Side-chain swaps in a minibinder against aspartate kinase

The target is a bacterial aspartate kinase, possibly just one domain of it: MKTITTCVHDIIRHQPFLDDAIARDIVNFSGLAEDLRPEVEKEMRKPVKVGSIIMALRRYAPKRTKINMNSLRELGDIIVRSGITEYTFLNSKTIIANKSRLLDAVKDQTGVYLNYSSNYQESNILVSSSLTNLVEDYFKNEVRVTIKEDLSSITIALPKNSSQSVGLYFYIFKLLAYEGIPVFEMISTSNYFALFLEREYVNKAFLLLNEIKTN

The starting design is a 64-residue minibinder: RRFVLRSTDADSALAEIRKKKKELREEGDPESRKLEIFLEAVEAYILALRELGGEPEPFSIFYN

The site has a helical part and a strand edge. The binder's second helix lies across a largely hydrophobic surface that includes target P16, F17, Y169, F170, F173 and A177. Its second strand runs alongside target F184, M186 and S188, paired through backbone hydrogen bonds.

Nothing here has been assayed: the structures and all effects on binding are computed predictions. In each round a script makes one or more swaps in the parent, meaning the best binder design so far.

Is the F38W and F62N variant expected to keep, gain or lose binding? It is likely to lose binding, so the starting design stays the parent. On the second helix, F38 sits against target Y169, F173, S188 and F193. Tryptophan keeps these neighbours, adds target M186 and hydrogen-bonds to target S188. On the second strand, asparagine preserves the backbone pairing of F62 but trades its packing against target S117, N124 and E185 for hydrogen bonds to S117 and E185. Despite new contacts from binder R2 and R18, binder V42 comes away from target F173 and M186. Polar gains may not repay lost hydrophobic packing, though neither swap can be blamed alone.

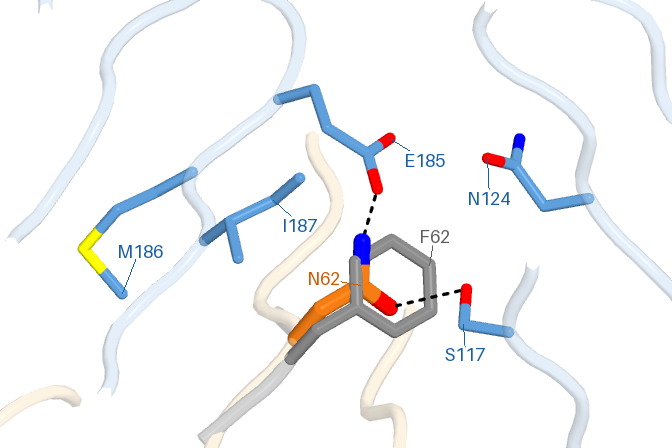
F62N beside target S117, N124, E185, M186 and I187, with the old side chain gray, the new one orange and target residues blue. The close-ups each come from a single predicted structure, whose polar contacts are dashed; a bond that most other predictions lack is treated as absent in the text.

Is Y45H predicted to be better, worse or the same as the parent? Worse, and it is dropped. From the second helix, Y45 nestles among target F173, L176, A177, V183 and M186 and hydrogen-bonds to the backbone of target I181 and V183. The histidine variant cannot be placed reliably on the target. Its shorter, more polar ring probably cannot both fill this pocket and reach that backbone.

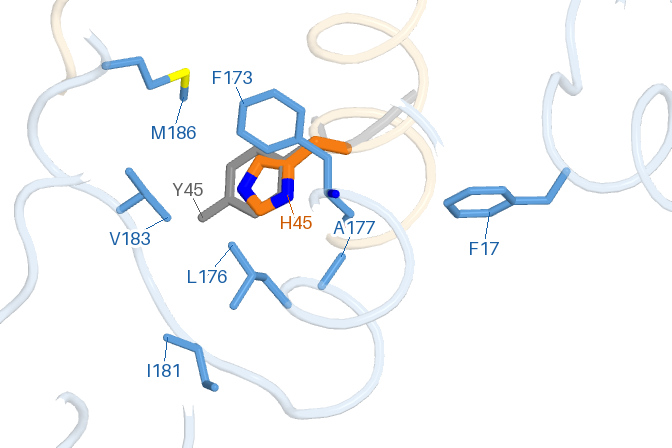
Y45H among target F173, L176, A177, I181, V183 and M186.

Suppose someone claims that L47W with L52Y improves on the parent. Does the prediction agree? No, modelled binding is worse, and the pair is set aside. These leucines, late in the second helix, touch target P16 and Y178 respectively. Neither aromatic replacement finds a lasting partner, and the binder sits differently. The rings may be too bulky here, but their separate effects are unknown.

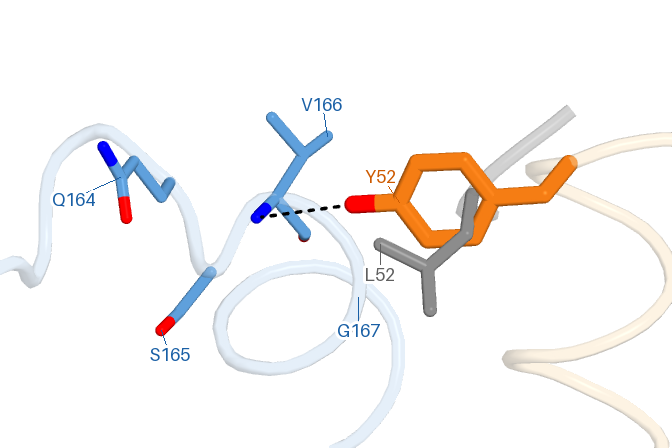
L52Y near target Q164, S165, V166 and G167, with the parent superimposed on the variant's pose.

What does V42L do to predicted binding? It weakens it greatly, so valine stays. V42, on the second helix, rests against target F173 and M186, whereas the leucine variant has no dependable placement. Both side chains are hydrophobic, which suggests that the space is too snug for leucine's extra carbon and different branching.

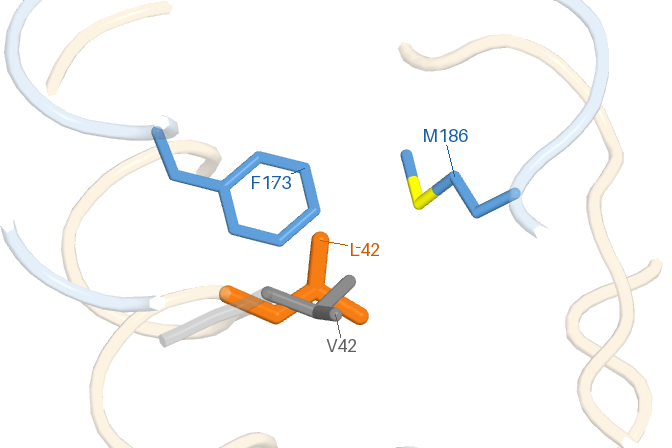
V42L with target F173 and M186, the variant overlaid on the parent's pose.

Should we expect E51Q with F62M to keep, gain or lose binding? A loss is likely, and the parent is unchanged. Position 51, on the second helix, has no consistent target partner before or after. On the strand, M62 retains the backbone pairing and still meets target S117 and I187, but gives up target N124 and E185. Binder E57 also leaves target P182. A flat ring may cover this surface better than a flexible chain, although a cost from E51Q cannot be excluded.

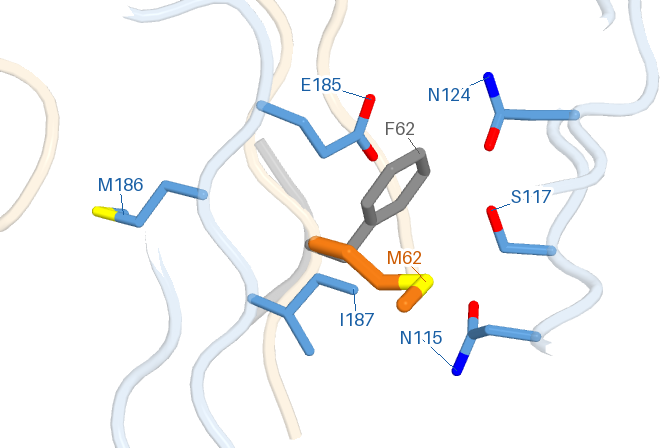
F62M beside target N115, S117, N124, E185, M186 and I187.

Is A44W better, worse or the same for modelled binding? Far better, and it becomes the parent. On the second helix, A44 offers only a methyl group to target P16, F17 and F170. Tryptophan keeps those contacts, extends to target K174 and A177, and hydrogen-bonds to the backbone of target P16. Elsewhere, binder R18 and A48 gain contacts while L49 and E57 lose some. The indole seems to fill unused space, supplying both a broad nonpolar face and an NH donor.

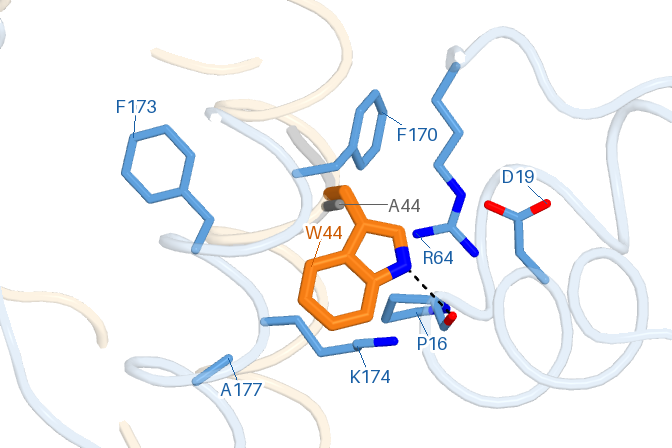
A44W among target P16, D19, F170, F173, K174 and A177.

Would you agree that A48S should bind better than this parent? The prediction disagrees: it is far worse, and is discarded. A48 lies a helical turn from W44, against target P16 and F17. With serine the binder adopts another arrangement, putting residue 48 by target Y169. A hydroxyl is plausibly costly to bury in the close, nonpolar spot that alanine occupies.

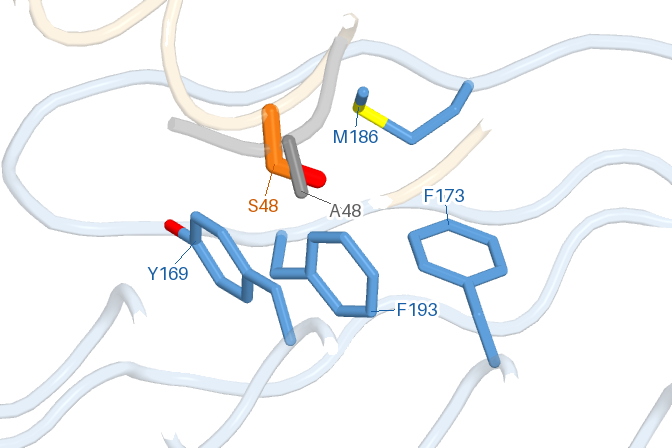
A48S near target Y169, F173, M186 and F193, with the parent superimposed on the variant's pose.

What is F59W expected to do to binding? Nothing notable, so F59 is retained. This second-strand residue touches target F184 and M186, and tryptophan keeps only M186. Binder S60 and I61 pick up contacts with target E185 and M186, while binder K34 loses its hydrogen bond to target S162 and binder E57 leaves target F184. Gains and losses appear to cancel.

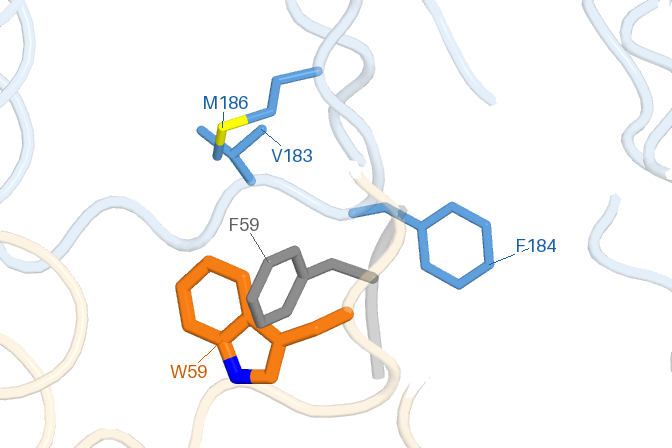
F59W beside target V183, F184 and M186.

Is I61V likely to keep, gain or lose binding? It is predicted to lose binding and is not kept. On the second strand, isoleucine and valine alike only graze target M186, so the contacts do not explain the loss.

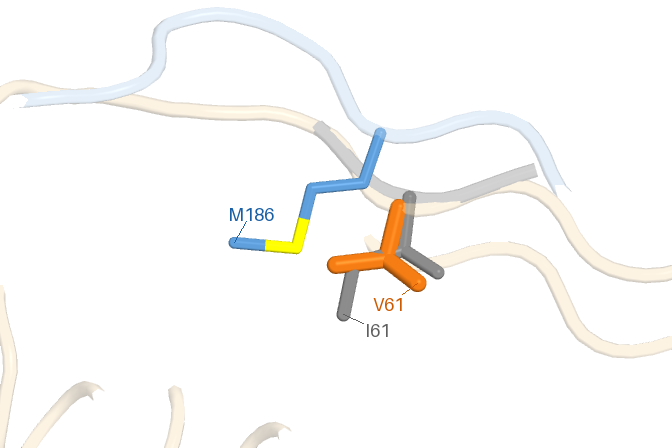
I61V next to target M186.

Does R6G come out better, worse or the same as the parent? About the same in computed binding, and arginine stays. R6, on the first strand, forms a salt bridge with target E185, while glycine merely brushes target N119 and E122. The bridge may be worth little overall, as often happens when charges must shed water to pair.

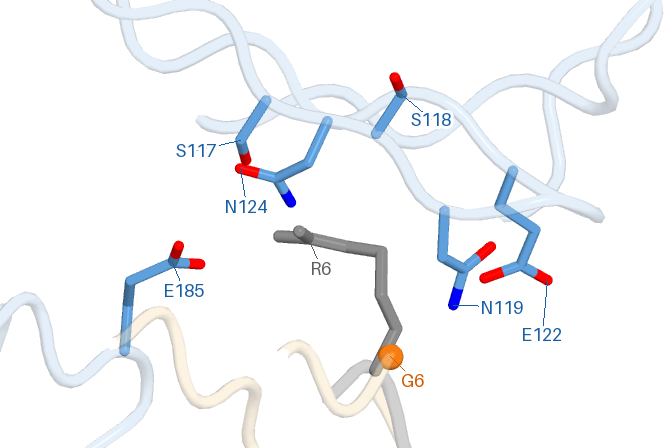
R6G near target S117, N119, E122, N124 and E185.

Take the claim that A48F makes a better binder. Agree or disagree? Disagree; it is predicted to bind far worse, and the parent stands. Alanine's contacts with target P16 and F17 give way to a different binding arrangement, with the new ring against target Y169, F173, M186 and S188. These contacts belong to a displaced binder and do not add to the original interface. Together with serine, this suggests that position 48 needs to be both small and nonpolar.

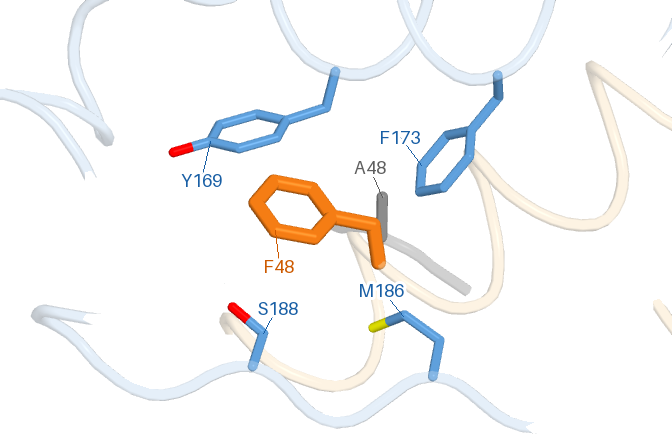
A48F near target Y169, F173, M186 and S188, with the parent superimposed on the variant's pose.

How does R25K affect binding? Predicted binding holds steady, and the swap is not adopted. Neither side chain engages the target consistently from this first-helix position, although binder K34 gains a contact with target S162. Exchanging one positive residue for another away from the main interface presumably changes little.

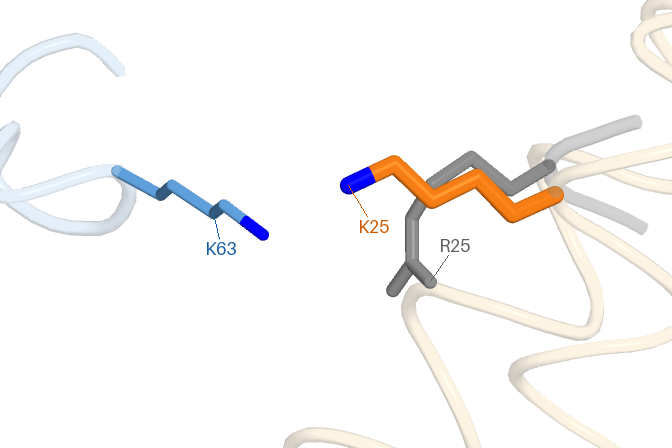
R25K shown with target K63.

Would E40Q with W44L be expected to keep, gain or lose binding? It is likely to lose a great deal, and neither swap is kept. On the second helix, residue 40 moves from target F170 to A177 as the binder shifts. Leucine at 44 meets target F173 and V183, abandoning the tryptophan's site and its hydrogen bond to target P16. Binder R18 and K34 also lose hydrogen bonds. Given the earlier A44W result, removing the indole is the likelier cause, but this round does not isolate it.

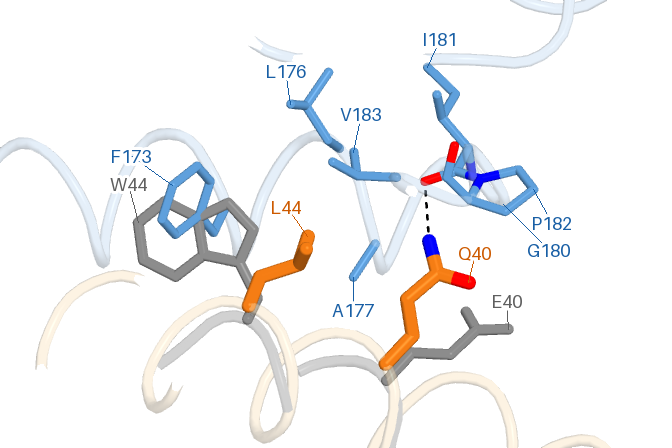
W44L and E40Q near target F173, L176, A177 and V183, with the parent superimposed on the variant's pose.

Is I37A with P58N better, worse or the same for binding? Better, by prediction, and both swaps enter the parent. On the second helix, alanine reduces the contact of I37 with target V166 to a light touch. In the loop before the second strand, proline and asparagine both just skim target F184. Binder S60 and F62 now meet target E185, and binder I61 meets target M186, while Y45 leaves that methionine and binder R18 and K34 lose hydrogen bonds. Closer seating of the strand may explain the gain, which cannot be assigned to either swap.

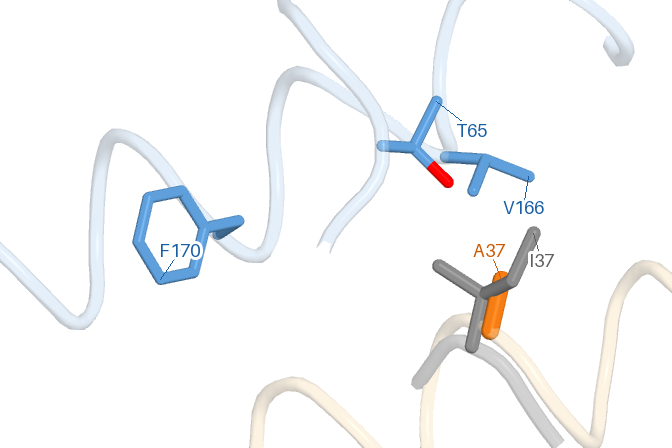
I37A beside target T65, V166 and F170.

G54V is claimed to improve on this parent. Do you agree? Yes, it is modelled to bind better, and it is carried forward. G54, in the loop after the second helix, has no stable target contact. Valine reaches target G180, which binder L49 relinquishes. Because a glycine leaves the target backbone exposed, a compact nonpolar side chain may cover it well.

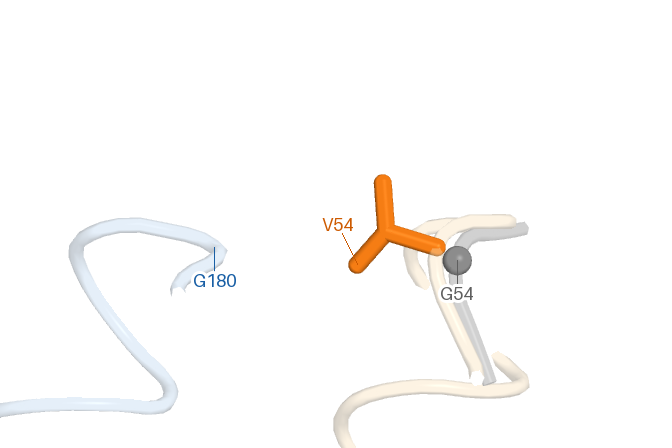
G54V next to target G180.

What does N64I do to modelled binding? Very little, so the parent keeps asparagine. Either version of the binder's terminal residue makes a backbone hydrogen bond with target S188, which probably explains the tolerance. Other contacts reshuffle without evident benefit: binder E57 gains a salt bridge to target K148, for example, while binder E40 leaves target K63.

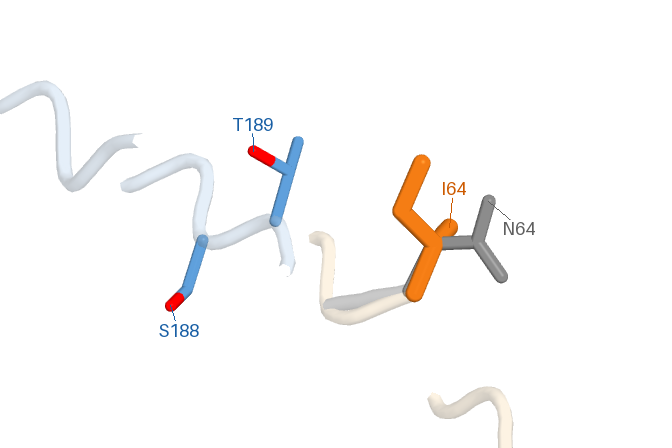
N64I beside target S188 and T189.

Is Y45M expected to keep, gain or lose binding? It is likely to lose heavily, and tyrosine stays. From the second helix, methionine still touches target F173 and V183 and adds M186, but loses target L176 and A177 and the hydrogen bonds to the backbone of target I181 and V183. With histidine also falling short, this pocket appears to favor tyrosine's combination of length, ring and hydroxyl.

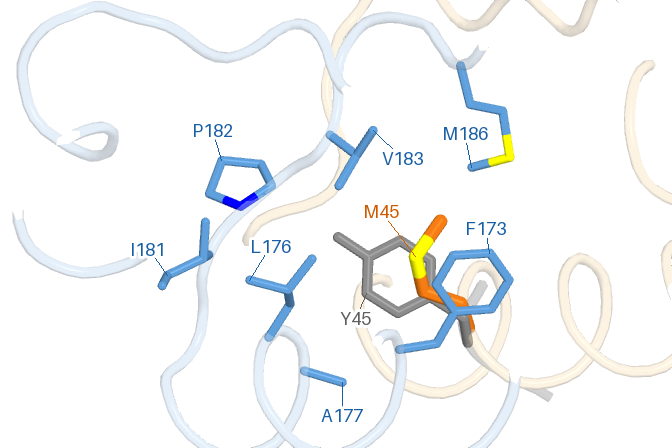
Y45M among target F173, L176, A177, I181, V183 and M186.

The best design carries I37A, A44W, G54V and P58N. Its interface is confidently modelled, and it is predicted to bind far better than the start: RRFVLRSTDADSALAEIRKKKKELREEGDPESRKLEAFLEAVEWYILALRELGVEPENFSIFYN

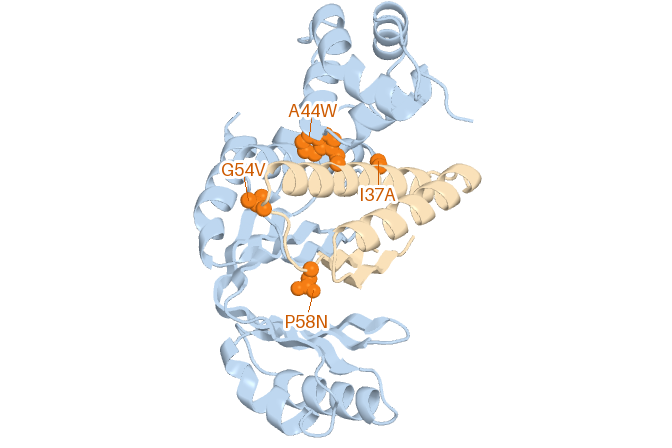
The whole final complex, with the target pale blue, the binder pale orange and the side chains changed from the start as orange spheres.

For this target, the predictions favor a closely fitted hydrophobic helix beside a paired strand. The helix is anchored by tryptophan at binder position 44, spanning target P16, F170, K174 and A177, and tyrosine at 45, reaching toward target I181 and V183. Each combines aromatic packing with hydrogen bonding to the target backbone. Binder F38 and A41 cover the patch around target Y169 and F173, while valine is preferred at 42 and alanine at 48.

Along the strand, the favored design pairs the backbone of binder residues 60, 62 and 64 with target F184, M186 and S188. It keeps isoleucine at 61 and phenylalanine at 62, though the evidence for F62 comes only from double swaps. Valine at loop position 54 helps predicted binding, as do A37 and N58 taken together, and positions 6, 25, 59 and 64 tolerate the swaps tried. The predictions argue against lengthening 42, adding bulk or polarity at 48, replacing either aromatic anchor, or putting large rings at 47 and 52 together.